Mutating a nanobody against a Bacillota alpha/beta hydrolase

The target was an alpha/beta hydrolase from Bacillota, possibly one domain of it: MKTTKFYLAKIPVIIWSVESDKVFIYVHGKMSNKESAKLFASIAQSRGYQTISFDLPEHGERKDENYRCNVFNGVFDLRQISAYALANWKTVSLYACSLGAYFSLQAYKDCINCRYGISYQKYV

The starting nanobody, numbered sequentially along its chain, was: QVQLVESGGGLVQAGGSLRLSCAASGFTISKSPVWWYRQAPGKEREWVAAILRRGDRTWYADSVKGRFTISRDNAKNTVYLQMNSLKPEDTAVYYCNVLKRETSDYVRQYWGQGTQVTVSA

The two are predicted to dock like this:
Amino acid sequence: MKTTKFYLAKIPVIIWSVESDKVFIYVHGKMSNKESAKLFASIAQSRGYQTISFDLPEHGERKDENYRCNVFNGVFDLRQISAYALANWKTVSLYACSLGAYFSLQAYKDCINCRYGISYQKYV
Amino acid sequence: QVQLVESGGGLVQAGGSLRLSCAASGFTISKSPVWWYRQAPGKEREWVAAILRRGDRTWYADSVKGRFTISRDNAKNTVYLQMNSLKPEDTAVYYCNVLKRETSDYVRQYWGQGTQVTVSA
């Protein structure tokens, strides 16, 4: 599966799959990282979606940062990833796990139904 | 050098109107998505509105939908936020934000310094 890695500011990012007009934002849970999106990304690819995943604060490549994994930092980072996704894809959906679901609910608490053009899919 | 400058803020009575501007220099804003954010004292910075490069699609927070309109003037390299029917809860510093790819490995976000909007009862 094709992958593209880059940094959005300080946020390590993976874009999975061949180019498409549709993307899922994958938000990992605690004790996880952006690479955990691999299985989800293969399923999303079969349905014509790319996937964008990133490391939450204190996770993956960010374990040495002085940037705590709290609701303020997690929500701020997710909003920046969302801004990037909305700029680069026509259709943006979100898939979130555990801790990532909590940050996603806080980030989109009044607008889950695509008010920002983002469809929300919670995973518990 | 990339720079964003917000202007057009001020003091206005509830029910009034203001138009904010986000003027860009050092790159062409017309093909870039632009976001307006706001931050009230003691609050988080929150999304307000966005204008996307493809088809000039727009998005609004529920709290401002129907009252605020985002637009773009490509000749002036500027994005506008028209704010109508202003309420005291719209009081905040308003920022514009742009994401720009610097290299294949790095996308940088740029913020303006902000413009103060104060809505009196």

All structures and binding outcomes here were predicted by computation, and none was measured.

1. With L52N and D105V, predicted affinity was severely compromised. In the starting nanobody, the first working design, L52 of CDR2 grazed target L86, and D105 of CDR3 made a backbone-to-backbone hydrogen bond with target Y7. The variant could not be placed reliably on the target, and the two effects could not be separated.

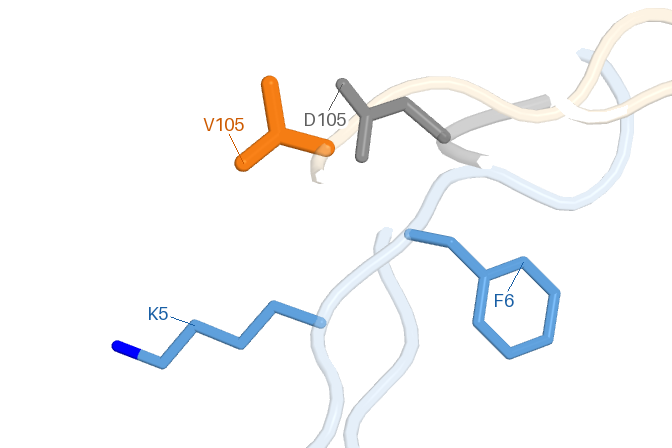
D105V near target K5 and F6, with the old side chain gray, the new one orange and target residues blue. In every panel, a dashed line is a polar contact in that particular model; the discussion ignores those that don't recur across predictions.

2. W35L with W59R gave a binder predicted to be impaired. W35 in CDR1 had rested against target A83, and W59 in CDR2 against target Y116. No dependable complex emerged, perhaps because neither leucine nor arginine replaces the broad, flat surface of tryptophan.

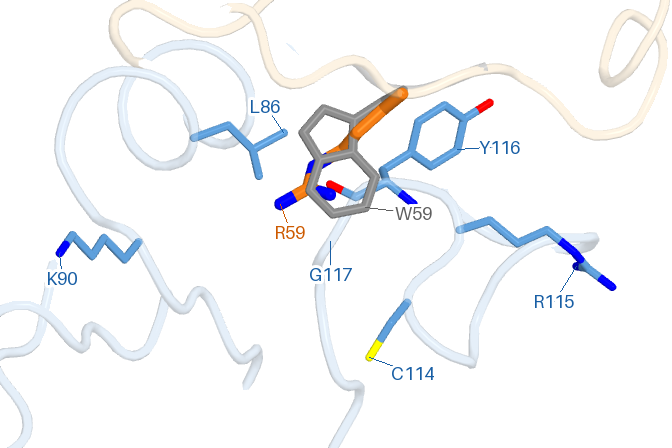
W59R, overlaid on the earlier pose, near target L86, R115 and Y116.

3. The S104P and Y106P variant was predicted to bind far less tightly than the working design. In CDR3, S104 had brushed target F6, while Y106 lay against target Y7 and A9. Proline restricts the backbone and lacks an amide hydrogen, so it may have disturbed the loop's pairing with this target strand, although the resulting pose was too uncertain to tell.

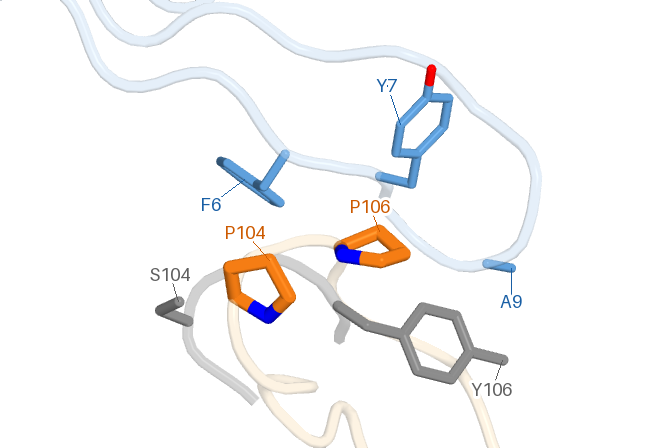
Y106P and S104P beside target F6, Y7 and A9.

4. Introduced together, L52G and R53S sharply lowered predicted affinity. These CDR2 residues had made only light contact, L52 with target L86 and R53 with target A87. Such small contacts did not readily explain the loss of a credible binding mode.

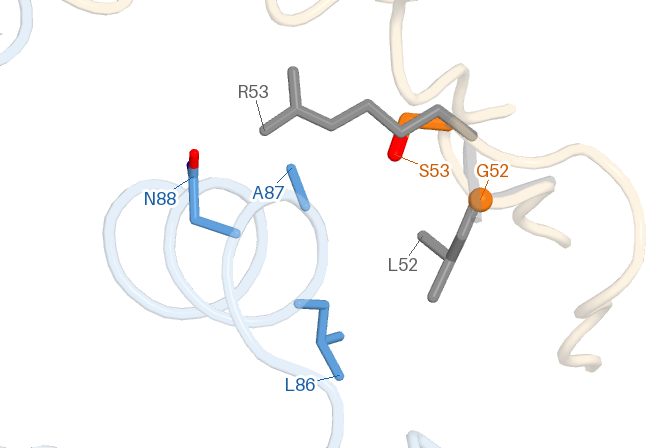
R53S and L52G, overlaid on the earlier pose, near target L86, A87 and N88.

5. Modeling suggested that R101K with D105G greatly loosened binding. R101 in CDR3 had hydrogen-bonded to target Y84, and D105 had paired with the backbone of target Y7. The variant found no convincing placement. A shorter lysine or a more flexible glycine could have contributed, but neither was tested alone.

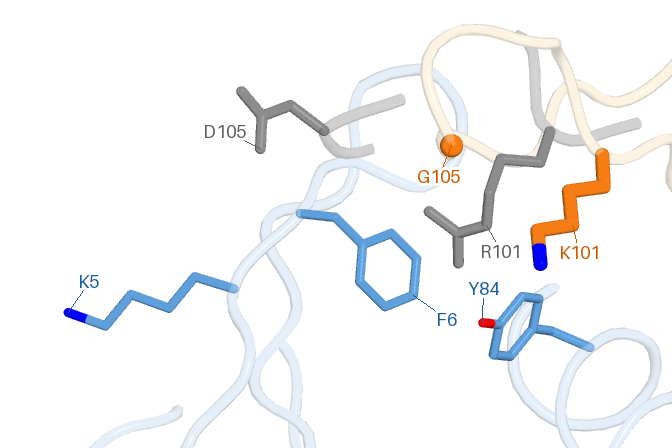
R101K and D105G, overlaid on the earlier pose, near target K5, F6 and Y84.

6. Under L99T, predicted binding was much worse. L99 in CDR3 had nestled among target L8, A83 and Y84, where a strand meets a helix. The complex became uncertain, plausibly because the shorter, more polar threonine fitted this hydrophobic patch poorly.

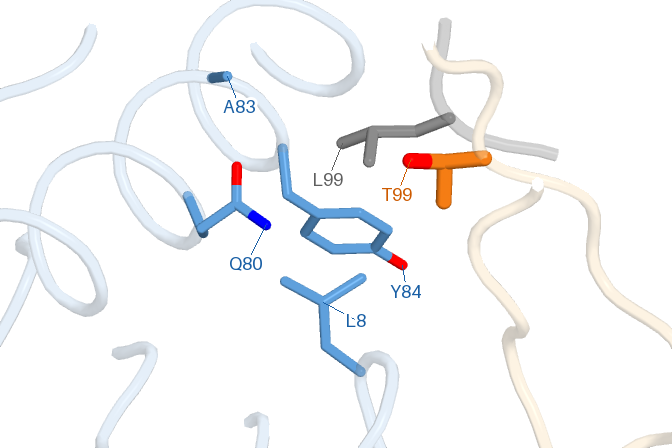
L99T among target L8, Q80, A83 and Y84.

7. For R53S with N97F, predicted affinity was compromised. R53 had skimmed target A87, and N97 in CDR3 had just reached target Q80. A bulky phenyl ring may have been a poor neighbor for that polar amide, but without a reliable structure or a single mutant the cause remained open.

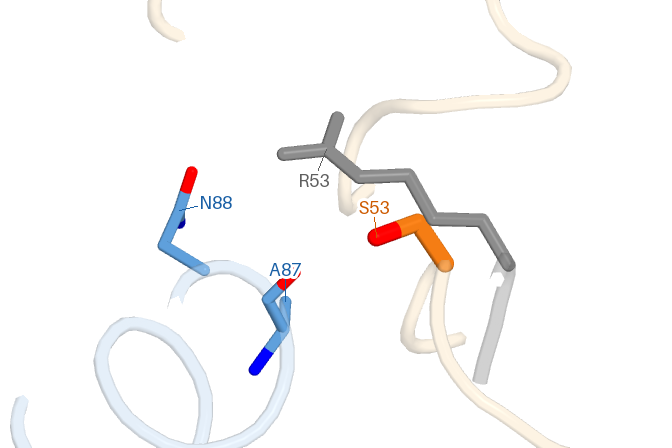
R53S near target A87 and N88.

8. L99F with Y106S yielded an impaired binder in the prediction, with no well-defined complex. The pair put a larger side chain against target L8, A83 and Y84 and removed the ring that had covered target Y7 and A9. Crowding at the first site or lost packing at the second could have been responsible.

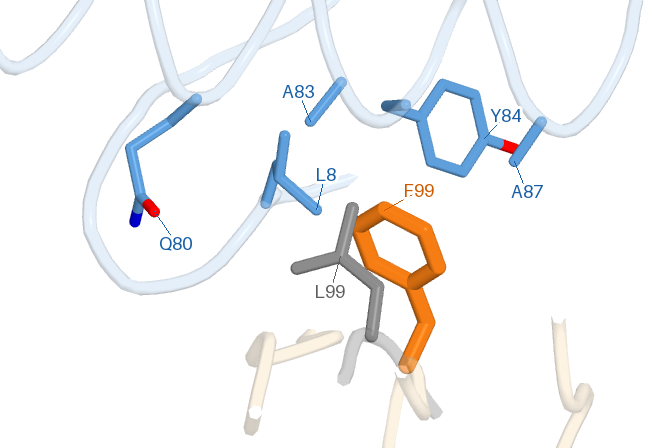
L99F among target L8, A83, Y84 and A87.

9. The S104Q variant was predicted to bind about as tightly as the working design. Glutamine kept the glancing contact with target F6 and added another with target T4, suggesting a tolerant position at the edge of the interface. Elsewhere, binder R57 settled against target Y116, while binder R45 lost its backbone hydrogen bond to target R79. The mutation was not kept.

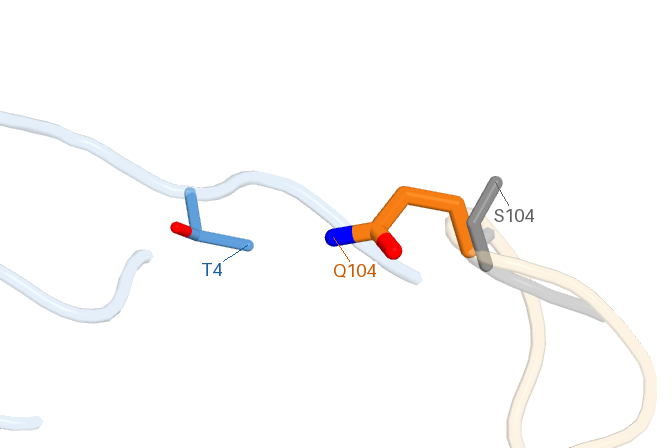
S104Q near target T4.

10. Introduced alone, L52D reduced predicted affinity and left the binder's position in doubt. Leucine had only grazed target L86, but a carboxylate is costly to strip of water beside a nonpolar surface. Together with designs 1 and 4, this suggested that position 52 preferred a hydrophobic side chain.

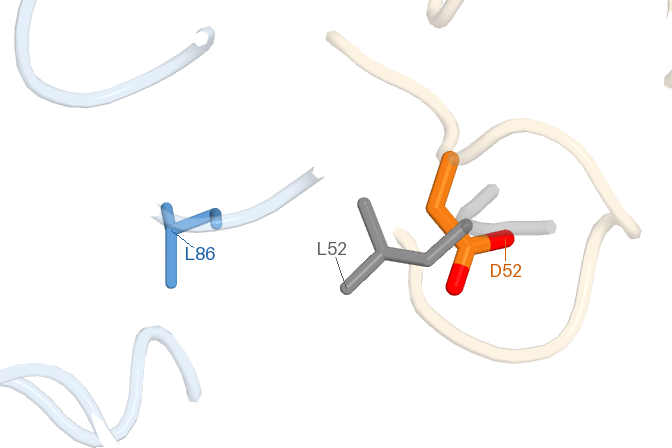
L52D beside target L86.

11. The model indicated that L99E with Y106H loosened binding substantially, and it offered no trustworthy arrangement. Glutamate brought a charge to the patch formed by target L8, A83 and Y84, while histidine offered target Y7 and A9 a smaller, more polar ring. Either could have weakened hydrophobic packing.

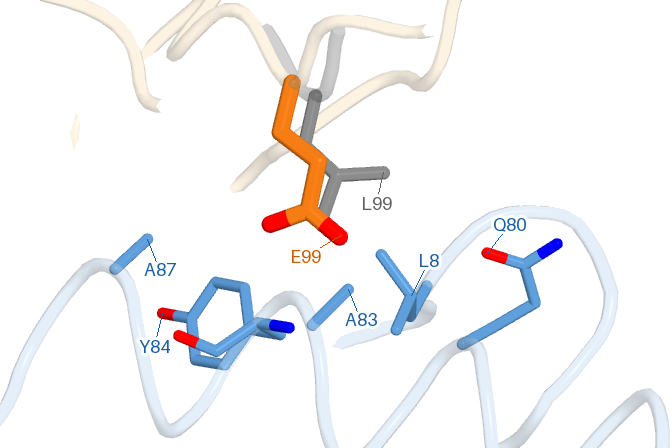
L99E, overlaid on the earlier pose, near target L8, A83 and Y84.

12. Under L99I, binding was predicted to be far worse, and the pose was unresolved. Isoleucine matches leucine in size and nearly in hydrophobicity, but branches closer to the backbone. The site among target L8, A83 and Y84 therefore appeared to select for shape as well as nonpolar character.

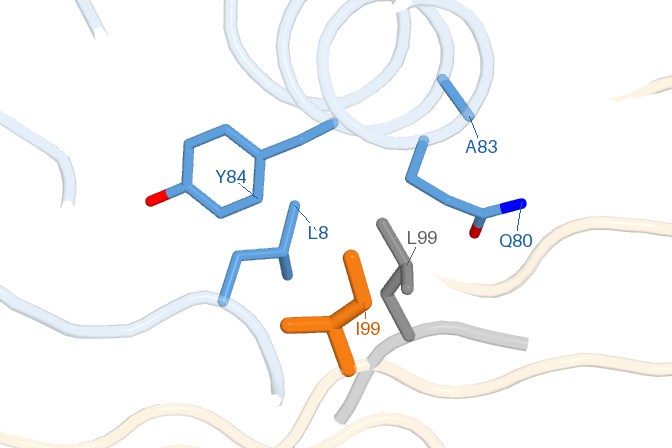
L99I among target L8, Q80, A83 and Y84.

13. With R101V, predicted affinity fell steeply, and no complex could be assigned with confidence. Valine could not supply arginine's hydrogen bond to target Y84. It also replaced a long, flexible, positive side chain with a short, branched one, so the lost bond was only one possible cause.

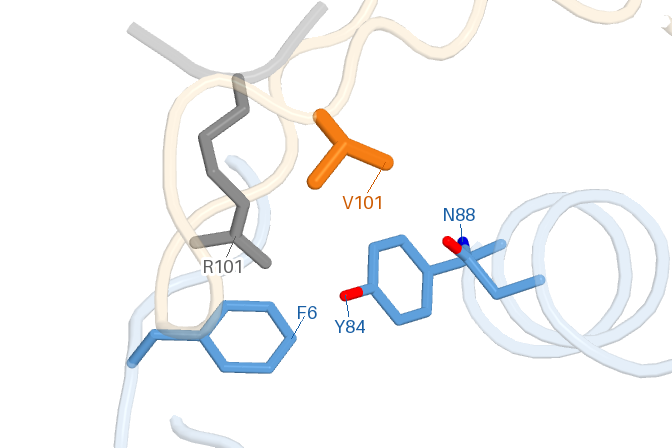
R101V, overlaid on the earlier pose, near target F6, Y84 and N88.

14. L52F with R101K gave a roughly equivalent binder by prediction. Where leucine had only brushed target L86, phenylalanine lay against target L86, A87 and Y116. K101 lost the bond to target Y84 and found no lasting partner, while binder Q109 gained contact with target A9. The added packing may have offset the lost bond, or lysine may have preserved enough of arginine's length and charge. Neither mutation was kept.

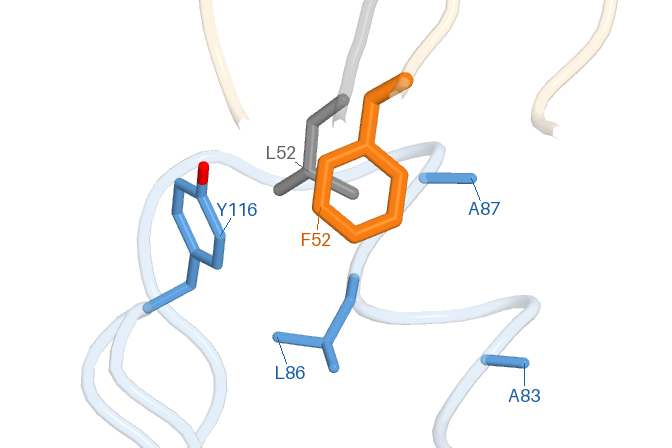
L52F among target A83, L86, A87 and Y116.

15. The R101Y and Y106L variant was predicted to bind much less tightly than the working design. It gave up both the arginine that bonded to target Y84 and the aromatic ring over target Y7 and A9. With no reliable pose, the loss could not be apportioned between them.

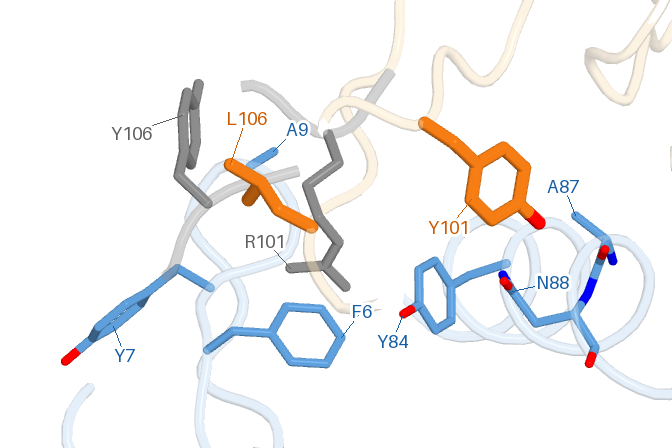
R101Y and Y106L, overlaid on the earlier pose, near target Y7, A9 and Y84.

16. Introduced together, P33A and D105K improved predicted affinity. A33 in CDR1 touched target A87 as proline had, and K105 retained the backbone hydrogen bond with target Y7. Binder Y106 lost contact with target A9, and binder Q109 no longer lay against target Q80. These contacts did not explain the gain, and neither mutation could be credited alone. Both were carried into the new working design.

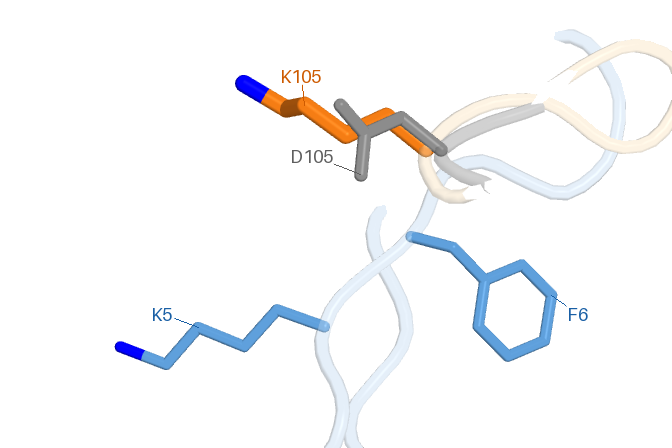
D105K near target K5 and F6.

17. Modeling suggested that R53N with S104I tightened binding further. In the working design, R53 had hydrogen-bonded to target N88 and the backbone of target A87, whereas N53 merely brushed A87. S104 had skimmed target K5 and F6, and I104 skimmed only F6. Binder Q109 gained contact with target A9. The improvement had no clear explanation in these contacts, but it implied that the bonds from R53 were dispensable. Both mutations joined the working design.

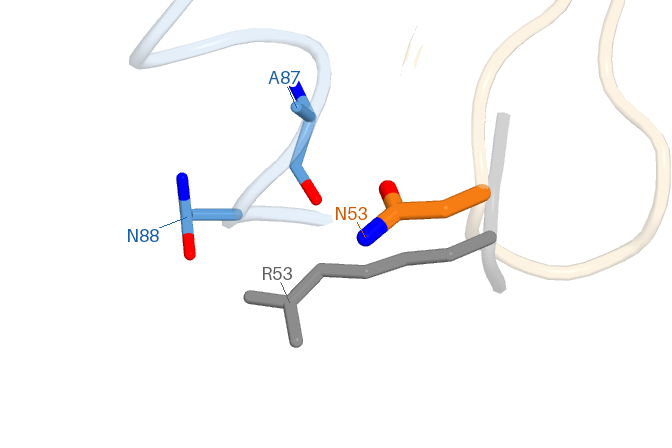
R53N near target A87 and N88.

18. Under Q109S, predicted binding was better. Q109 in CDR3 had been resting against target A9, whereas serine formed a hydrogen bond with target Q80. Framework residue E44 of the binder also regained a salt bridge with target R79. The short hydroxyl side chain may have met Q80 more easily than the longer glutamine, letting the neighboring surfaces settle together. The mutation was kept.

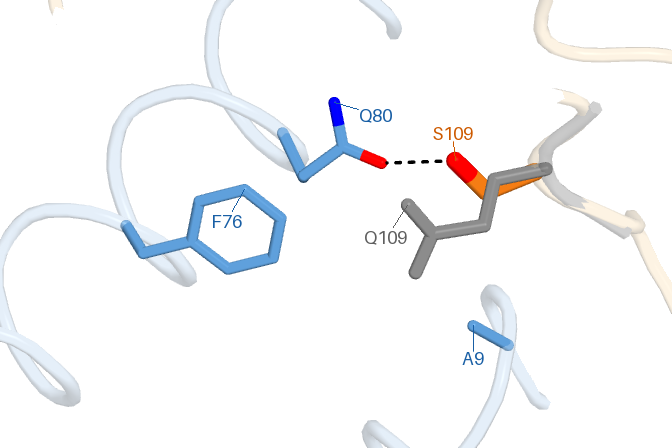
Q109S near target A9, F76 and Q80.

Design 18 was the best overall. It carried P33A, R53N, S104I, D105K and Q109S, had a confidently modeled interface, and was predicted to bind far better than the starting nanobody.

Its sequence was: QVQLVESGGGLVQAGGSLRLSCAASGFTISKSAVWWYRQAPGKEREWVAAILNRGDRTWYADSVKGRFTISRDNAKNTVYLQMNSLKPEDTAVYYCNVLKRETIKYVRSYWGQGTQVTVSA

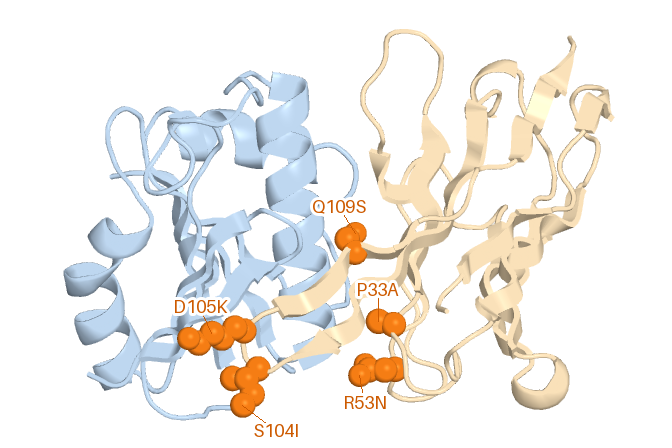
The final complex, with the target pale blue, the binder pale orange and the mutated side chains as orange spheres.

The predictions favored a CDR3 that paired with the target's strand, through the backbones of binder K105 with target Y7 and binder V107 with target Y7 and A9. Beside this, they favored leucine at binder position 99 against target L8, A83 and Y84, and a long, positive side chain at 101. Tyrosine at 106 was retained, although its replacements were only tested alongside other mutations. Target Q80 suited polar partners, bonding with binder Y37, N97 and S109.

Large nonpolar side chains covered much of the remaining surface. Binder W35 met target A83 and L86, W47 met target R79, S82, Y108 and C111, W59 met target C111 and Y116, and W111 met target F76. Binder E44 supplied a negative charge for target R79 and K109. Of these, only W35 and W59 were mutated, and only together. Binder position 52 appeared to need a hydrophobic residue such as leucine or phenylalanine, while 53 and 104 allowed more variety.

The predictions disfavored a charge at binder position 52, replacing L99 even with isoleucine, valine at 101, and the pair of prolines at 104 and 106 beside the target's strand.